# A nanobody against a transglutaminase-like protein

The target is a transglutaminase-like domain-containing protein from Betaproteobacteria, possibly a single domain of it. The site combines a helical surface of charged and aliphatic side chains with neighbouring loops and a short strand.

Target sequence: MRNGLWQGTLLLCLGLFAVAAGAQERVVVCYNYGCQSTATVSFSKRQLAEVRDLLDDALNAAHERELIAVVIGRLLGWAGKQSPIRADRGGNYADEGIHGAMDCIDHATTTTRLLNMLARRGWLHWHRVLEPQVRTRVLIFDHWSAVIEEVPKAPFRDDDPLTSKHYVVDSWFYDNGQPAVVMPLDDWLDWEGPNVEHVEHE

Starting nanobody (VHH): QVQLQESGGGLVQAGGSLRLSCAASGSTVSKHIITWYRQAPGKQREWVATMTYRGSTLYASSVEGRFTLSRDNAKNTVYLQMNSLKPEDTAVYYCNLAKNYKQYWGQGTQVTVSS

Folding the sequences together gives this model.
Amino acid sequence: MRNGLWQGTLLLCLGLFAVAAGAQERVVVCYNYGCQSTATVSFSKRQLAEVRDLLDDALNAAHERELIAVVIGRLLGWAGKQSPIRADRGGNYADEGIHGAMDCIDHATTTTRLLNMLARRGWLHWHRVLEPQVRTRVLIFDHWSAVIEEVPKAPFRDDDPLTSKHYVVDSWFYDNGQPAVVMPLDDWLDWEGPNVEHVEHE
Amino acid sequence: QVQLQESGGGLVQAGGSLRLSCAASGSTVSKHIITWYRQAPGKQREWVATMTYRGSTLYASSVEGRFTLSRDNAKNTVYLQMNSLKPEDTAVYYCNLAKNYKQYWGQGTQVTVSS
Repeated sequence: MRNGLWQGTLLLCLGLFAVAAGAQERVVVCYNYGCQSTATVSFSKRQLAEVRDLLDDALNAAHERELIAVVIGRLLGWAGKQSPIRADRGGNYADEGIHGAMDCIDHATTTTRLLNMLARRGWLHWHRVLEPQVRTRVLIFDHWSAVIEEVPKAPFRDDDPLTSKHYVVDSWFYDNGQPAVVMPLDDWLDWEGPNVEHVEHE
Repeated sequence: QVQLQESGGGLVQAGGSLRLSCAASGSTVSKHIITWYRQAPGKQREWVATMTYRGSTLYASSVEGRFTLSRDNAKNTVYLQMNSLKPEDTAVYYCNLAKNYKQYWGQGTQVTVSS
């Protein structure tokens, strides 16, 4: 009597957890500007293992931010092979009307969903995912991005301003498959980072 | 400032080999992610291979088993050994280094694989 109840409960719990841990991942991506269209993409166990192994190589928060840039690029590249977003080109303000093109809202929404997937799987060790943020120039030009916050694992070195531990993960600038831009939110709000002029090619 | 110089491209027959080099100045390759990309005419730039901080390497499925990354820290250089080359590998190959929230690109080196 006592052994049957404990054995049955243990087996059920183990079986359920094992099956759930092995499932592939599905994520909804946005496109056609302003998330007017969506598609569901799948990531295989092999693709997810590559992402986990990359992120596990980080030794600190700065490493994790650089790896997040690469990982978001890889995930969007795989999503492009499964959806119309293969048509998206980085940093293009004038591709509205092209099926599969993504504006900054599409990128911010989609990249936040990808980051939340990584967080739910426990693969972000130094950051948590925040709601997207917007920057505005001259009251009429808005640009949105996903945002992460560094979560300290050790005693603080200094007291930083509210946004000093916040970073954008801005996937709009480059083609799918290329690394996202990850930079301090304060700098991004001041319109730092890659611009339409591409100054990093100097 | 960070500068990257690719070299080692050229014309080679299918089945041949080339070794690309990415020499860095202004930054240490072992402290950053180094990635090779390639771009064929009329196509988007595509990821080829990445070397991470601990020297772990990842490859695109189209090149896995044929391409090998290595690093010489004394020369501050990352290498892409390309074996069993195919006409589909024809592209300009670019090295990328991420530092201080900027992406640094080399000028690219042309690889042409003839039938």

Numbering is sequential along each chain, not an antibody scheme. All structures and binding outcomes here come from computational prediction, with nothing measured.

Initially, the binder's CDR2 lies against target Leu54, Asp57, His63, Glu66 and Leu67, while CDR3 reaches target Pro179 and the strand from Val182 to Pro184. Framework residues also make contact. Each mutant is compared with the parent, the best design so far.

## Thr52 to Lys

Predicted affinity falls. The parent's Thr52, in CDR2, packs against target Asp57 and hydrogen-bonds to it. Lysine might seem a natural partner for that acid, but the mutant has no reliable pose, perhaps because the long side chain lacks room.

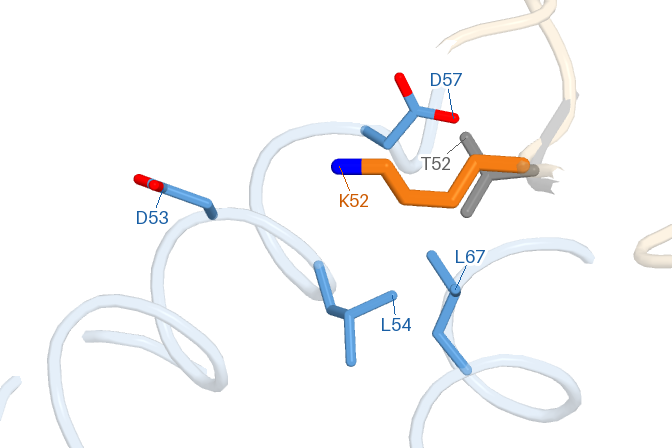
Thr52 to Lys overlaid on the parent's pose near target Leu54, Asp57 and Leu67, with the old side chain gray, the new one orange and target residues blue. These views use one predicted model apiece and draw its polar contacts as dashes; the discussion ignores those that don't recur across predictions.

## Tyr53 to Asp and Gln103 to Ser

This mutant scores below the parent and cannot be placed with confidence. Tyr53 in CDR2 lies against target His63 and Leu67 and hydrogen-bonds to Glu66, while Gln103 in CDR3 rests on target Pro179. Both replacements are smaller, and aspartate may also be repelled by the nearby acids.

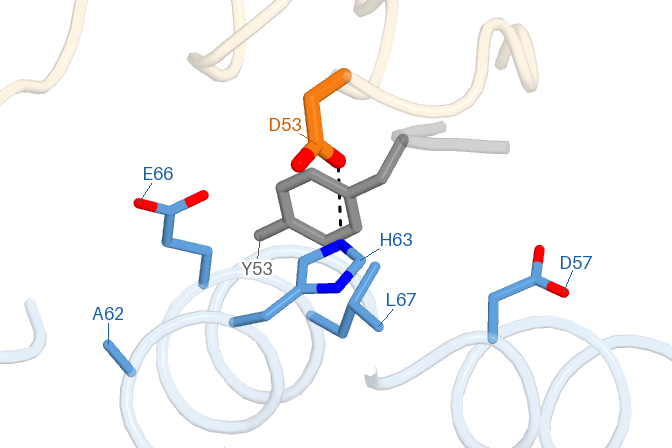
Tyr53 to Asp, with target Asp57, His63, Glu66 and Leu67.

## Ser56 to Tyr, Leu58 to Tyr and Tyr101 to Leu

The result is a poorer predicted binder, without a dependable pose. In the parent's CDR2, Ser56 grazes target Asp57 and Leu58 meets target Leu54. Tyr101 in CDR3 covers target Tyr167, Val182, Met183 and Pro184. Added bulk in one loop or the lost ring in the other could be responsible.

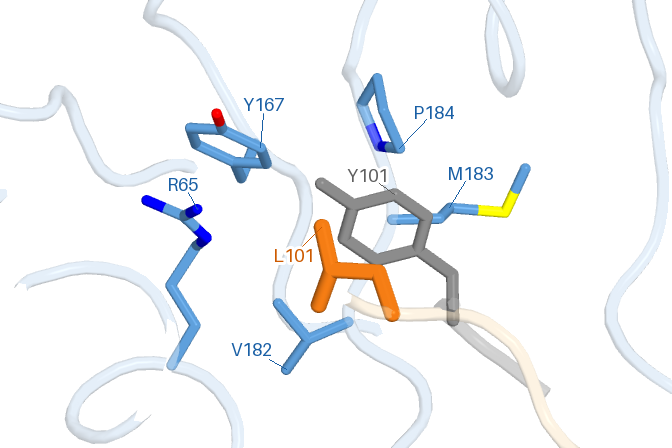
Tyr101 to Leu, with target Tyr167, Val182, Met183 and Pro184.

## Tyr53 to His and Tyr101 to Leu

Predicted affinity drops, and the docking is uncertain. The mutations replace both the tyrosine on target His63 and Leu67 and the one on the target's strand. Their separate costs cannot be told apart.

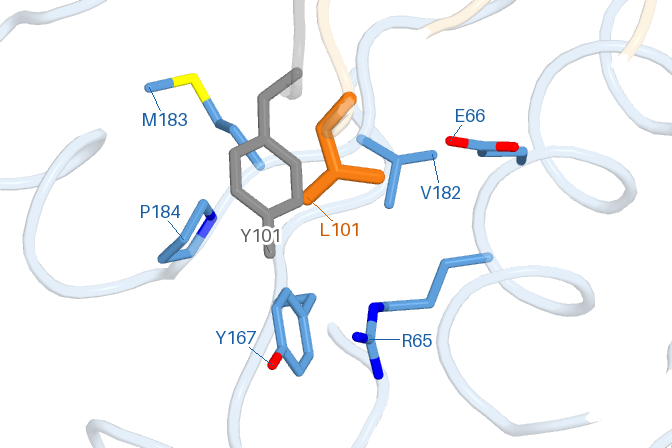
Tyr101 to Leu, with target Arg65, Glu66, Tyr167 and Met183.

## Ser56 to Glu, Leu58 to Gly and Tyr101 to Val

The mutant scores below the parent, with no convincing placement. Glutamate brings negative charge near target Asp57, glycine removes the side chain that meets target Leu54, and valine offers the strand less surface than tyrosine. Any of these might hurt.

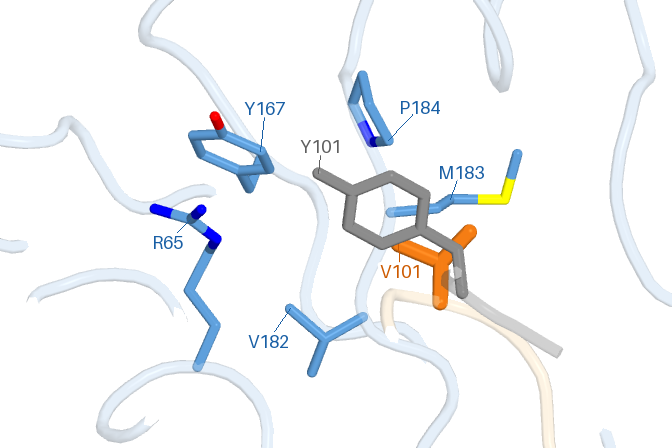
Tyr101 to Val overlaid on the parent's pose, with target Tyr167, Val182 and Pro184.

## Tyr53 to Arg

On its own, this mutation lowers predicted affinity and leaves the pose unresolved. Arginine could in principle pair with target Glu66, but a flexible, charged chain is probably a poor substitute for a ring against target His63 and Leu67.

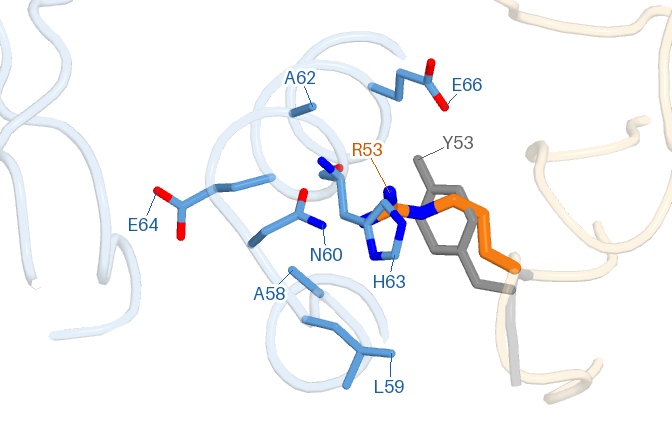
Tyr53 to Arg overlaid on the parent's pose, with target Ala62, His63 and Glu66.

## Ala98 to Val and Asn100 to Asp

Predicted affinity rises, and this CDR3 pair is carried forward. Ala98 only brushes target Glu66, whereas valine packs against it, plausibly filling spare space. Asp100 just reaches the same glutamate, where Asn100 has no consistent contact. Elsewhere, binder Ser56 gains a hydrogen bond to target Asp57, and binder Glu64 a salt bridge to target Arg46.

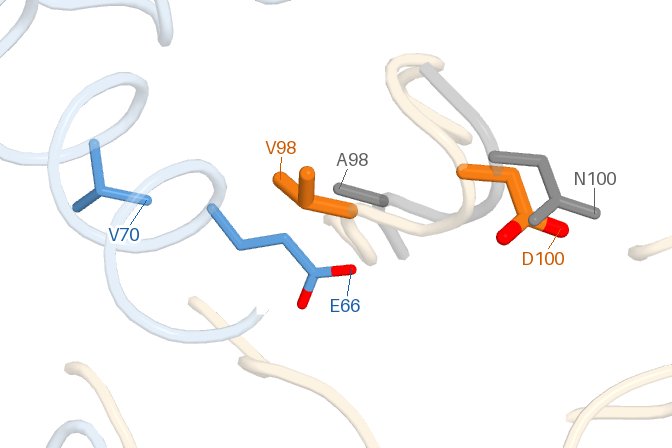
Ala98 to Val and Asn100 to Asp, with target Glu66 and Val70.

## Tyr53 to Phe and Lys99 to Met

This is a better predicted binder and becomes the parent. Phe53 gives up tyrosine's hydrogen bonds to target Glu66 and the His63 backbone but still packs against both residues and Leu67, suggesting that the ring matters more than the hydroxyl. Met99 in CDR3, like the lysine, scarcely meets target Glu66, which now hydrogen-bonds to binder His32. Neither mutation can take sole credit.

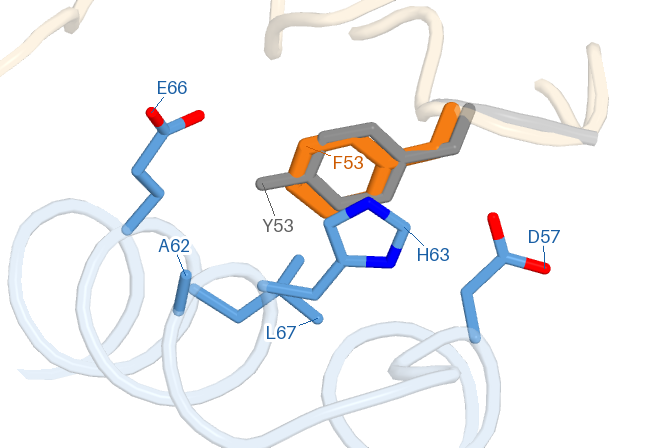
Tyr53 to Phe, with target Asp57, His63, Glu66 and Leu67.

## Tyr59 to Gln and Asn96 to Ser

The pair scores below the parent. CDR2 position 59 skims target Glu50 either way, and Ser96 in CDR3 loses asparagine's marginal contact with target Pro179. The cost may be indirect: despite some new packing elsewhere, binder Phe53 and Arg54 lose their backbone hydrogen bonds to target Asp57.

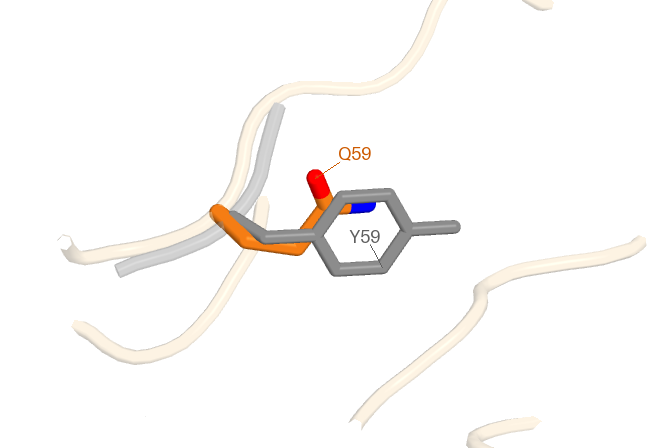
Tyr59 to Gln, with no target residue near enough to draw.

## Tyr101 to His

Predicted affinity goes up, and His101 is kept. Histidine preserves the packing on target Met183 and Pro184 and adds a backbone-to-backbone hydrogen bond with Val182. The smaller ring may let CDR3 settle closer to the strand. The gain comes even though binder Phe53 and Arg54 lose their backbone bonds to target Asp57, so those bonds alone do not decide the outcome.

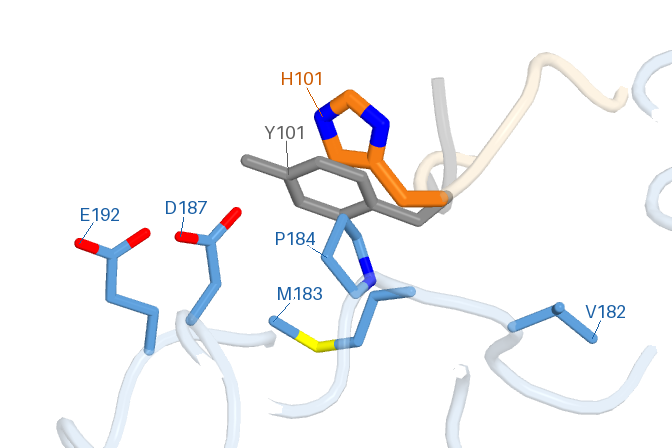
Tyr101 to His, with target Val182, Met183 and Pro184.

## Lys31 to Leu

Predicted affinity falls sharply. Lys31 in CDR1 makes only glancing contact with target His63 and Glu66, and leucine makes none that persists. The contacts do not explain so large a loss, though the lysine's charge may help near this acidic surface.

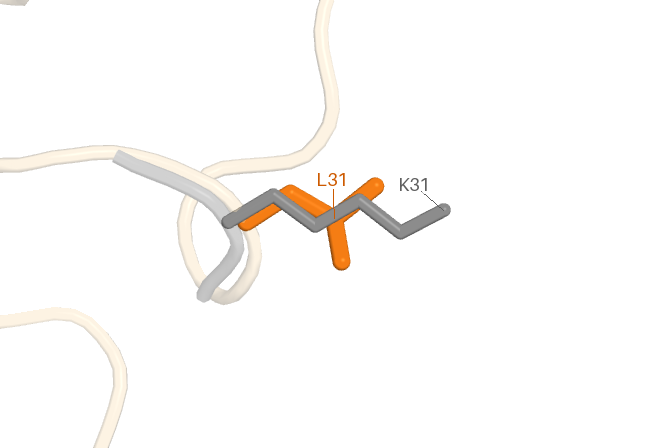
Lys31 to Leu, with no target residue within drawing range.

## Ser56 to Tyr and Val98 to Tyr

This mutant scores far below the parent, and the binder shifts. Tyr56 trades serine's hydrogen bond to target Asp57 for packing on target Asp53. Tyr98 keeps target Glu66 and hydrogen-bonds to the Val182 backbone, but loses valine's packing on Val70 and Pro179. One or both rings are probably too bulky for the parent's pose.

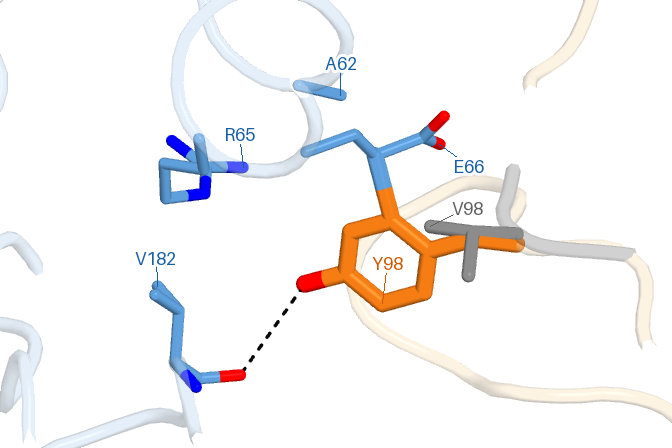
Val98 to Tyr, with the parent overlaid on the new pose, near target Arg65, Glu66 and Val182.

## Arg54 to Lys and His101 to Gly

These mutations give a poorer predicted binder with an altered pose. In CDR2, Lys54 retains arginine's contact with target Asp57 but not Leu59. Gly101 loses the packing on target Met183 and Pro184 and the bond to Val182, which likely loosens CDR3's hold on the strand.

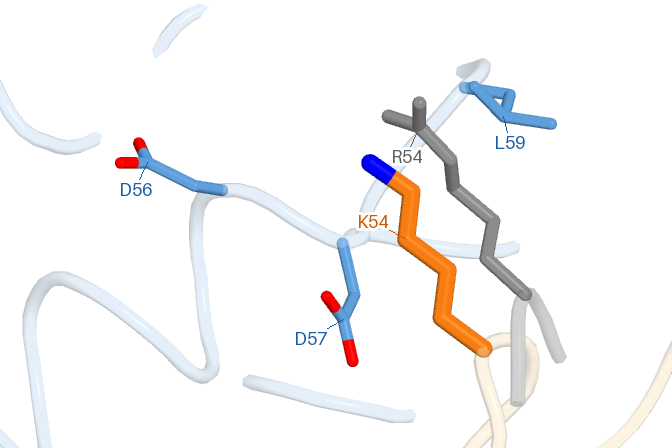
Arg54 to Lys, with target Asp56, Asp57 and Leu59.

## His32 to Tyr, Thr52 to Val and Gln103 to His

Predicted affinity rises, and all three are carried forward in a shifted pose. Val52 exchanges threonine's hydrogen bond to target Asp57 for packing on target Leu54 and Leu67, a sensible match for a nonpolar side chain of similar size.

Tyr32 in CDR1 loses histidine's bond to target Glu66, and His103 loses glutamine's contacts with target Tyr174 and Pro179. Framework Arg45 now packs against target Tyr174 and hydrogen-bonds to it. Val52 is a tempting explanation for the gain, but no mutant isolates it.

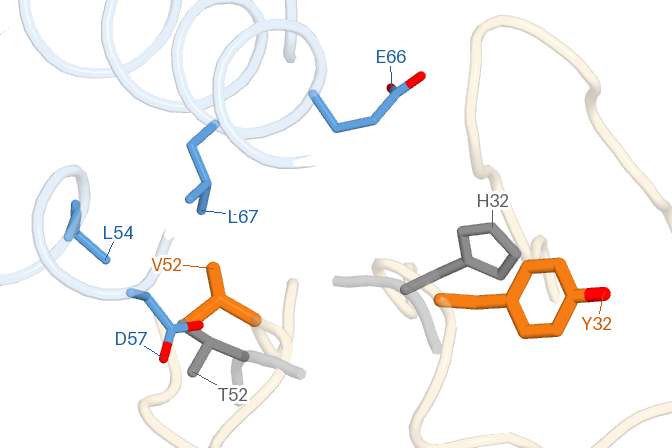
Thr52 to Val and His32 to Tyr, with target Leu54, Asp57, Glu66 and Leu67.

## Met99 to Arg and His101 to Tyr

The mutant scores below the parent. In the parent's pose, Met99 packs on target Ala62 and His63, whereas arginine merely brushes Glu66. Tyr101 keeps histidine's backbone bond to target Glu66 and its contact with Pro184, and adds Met183. Losing methionine's nonpolar packing may outweigh that addition, although tyrosine also trails histidine when the two are compared alone.

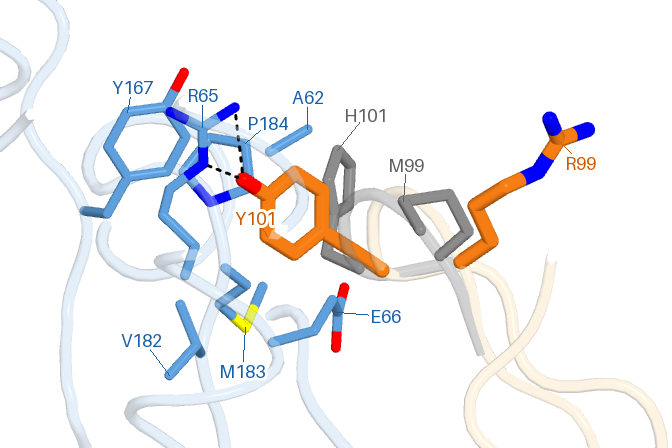
His101 to Tyr and Met99 to Arg, with target Ala62, Glu66, Met183 and Pro184.

## Phe53 to Tyr, Met99 to Lys and His101 to Tyr

Restoring these starting residues gives a much poorer predicted binder. Tyr53 makes the same contacts as phenylalanine, but Lys99 leaves target Ala62 and His63, and Tyr101 loses the backbone bond to target Glu66. The pose moves and binder Arg45 releases target Tyr174. The contacts point toward CDR3 as the likelier cause.

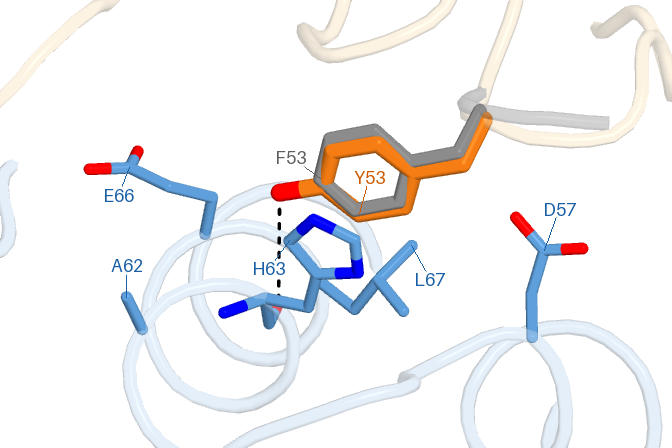
Phe53 to Tyr, with target Asp57, His63, Glu66 and Leu67.

## Thr50 to Trp

Predicted affinity drops steeply. Thr50 in CDR2 lightly touches target Val70 and Pro179. Tryptophan does pack on Val70, but binder Arg45 loses target Tyr174 and binder Trp47 loses target Gly177. The large indole seems to wedge the framework away from that loop.

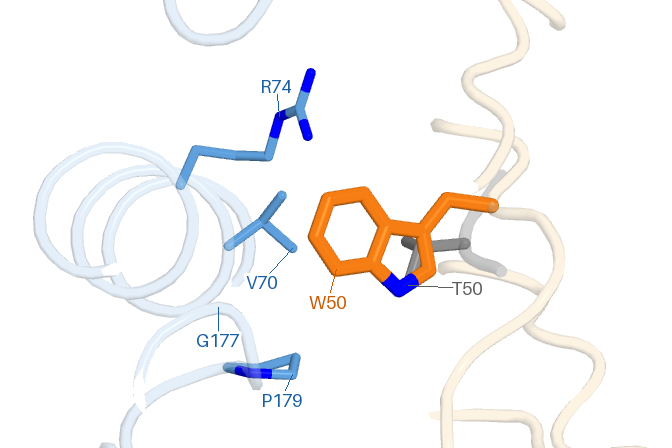
Thr50 to Trp, with target Val70, Arg74, Gly177 and Pro179.

## Val52 to His and Tyr104 to Asn

This pair scores far below the parent and yields no trustworthy pose. Val52 sits against target Leu54 and Leu67, while Tyr104 in CDR3 has no lasting target contact. As with lysine, a larger polar residue at position 52 probably fits badly, though an effect of Asn104 on the loop cannot be excluded.

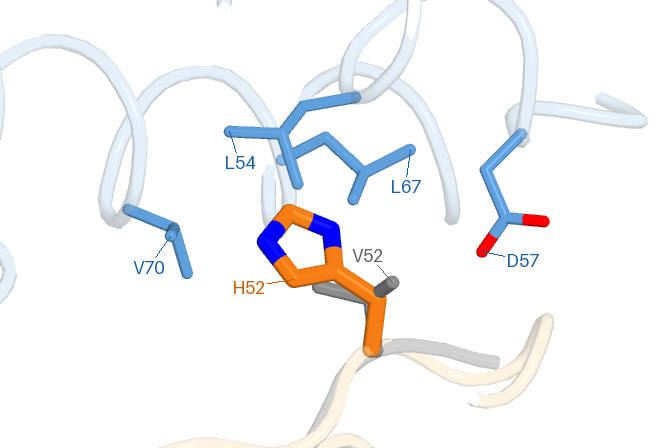
Val52 to His overlaid on the parent's pose, with target Leu54, Asp57, Leu67 and Val70.

## The best design and what the target favors

The best design carries His32 to Tyr, Thr52 to Val, Tyr53 to Phe, Ala98 to Val, Lys99 to Met, Asn100 to Asp, Tyr101 to His and Gln103 to His. It is a far better predicted binder than the start, with a confidently modelled interface.

Final sequence: QVQLQESGGGLVQAGGSLRLSCAASGSTVSKYIITWYRQAPGKQREWVATMVFRGSTLYASSVEGRFTLSRDNAKNTVYLQMNSLKPEDTAVYYCNLVMDHKHYWGQGTQVTVSS

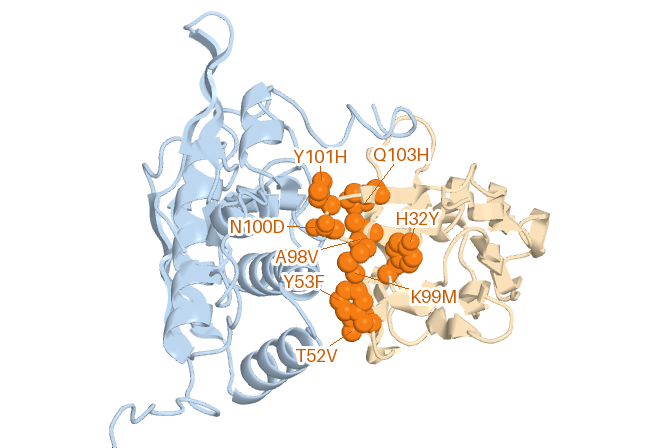
The final complex, with the target pale blue, the binder pale orange and side chains that differ from the start as orange spheres.

In CDR2, the predictions favor compact Val52 against target Leu54 and Leu67, and an aromatic Phe53 against target His63 and Leu67. Binder Arg54 supplies a salt bridge to target Asp57, and aliphatic Leu58 packs on target Leu54 and Arg74.

In CDR3, they favor small, nonpolar Val98 on target Glu66 and uncharged Met99 on target Ala62 and His63. Acidic Asp100 pairs with target Arg65, and the compact ring of His101 rests on target Pro184. Several of these choices arrive in groups, so their individual value is inferred.

The models also favor keeping binder Lys31, and leaving framework Arg45 and Trp47 seated on the target loop from Tyr174 to Pro179. They argue against bulk at binder positions 50, 52 and 98, and against charged residues at 52, 53 and 99, even where a target acid lies within reach.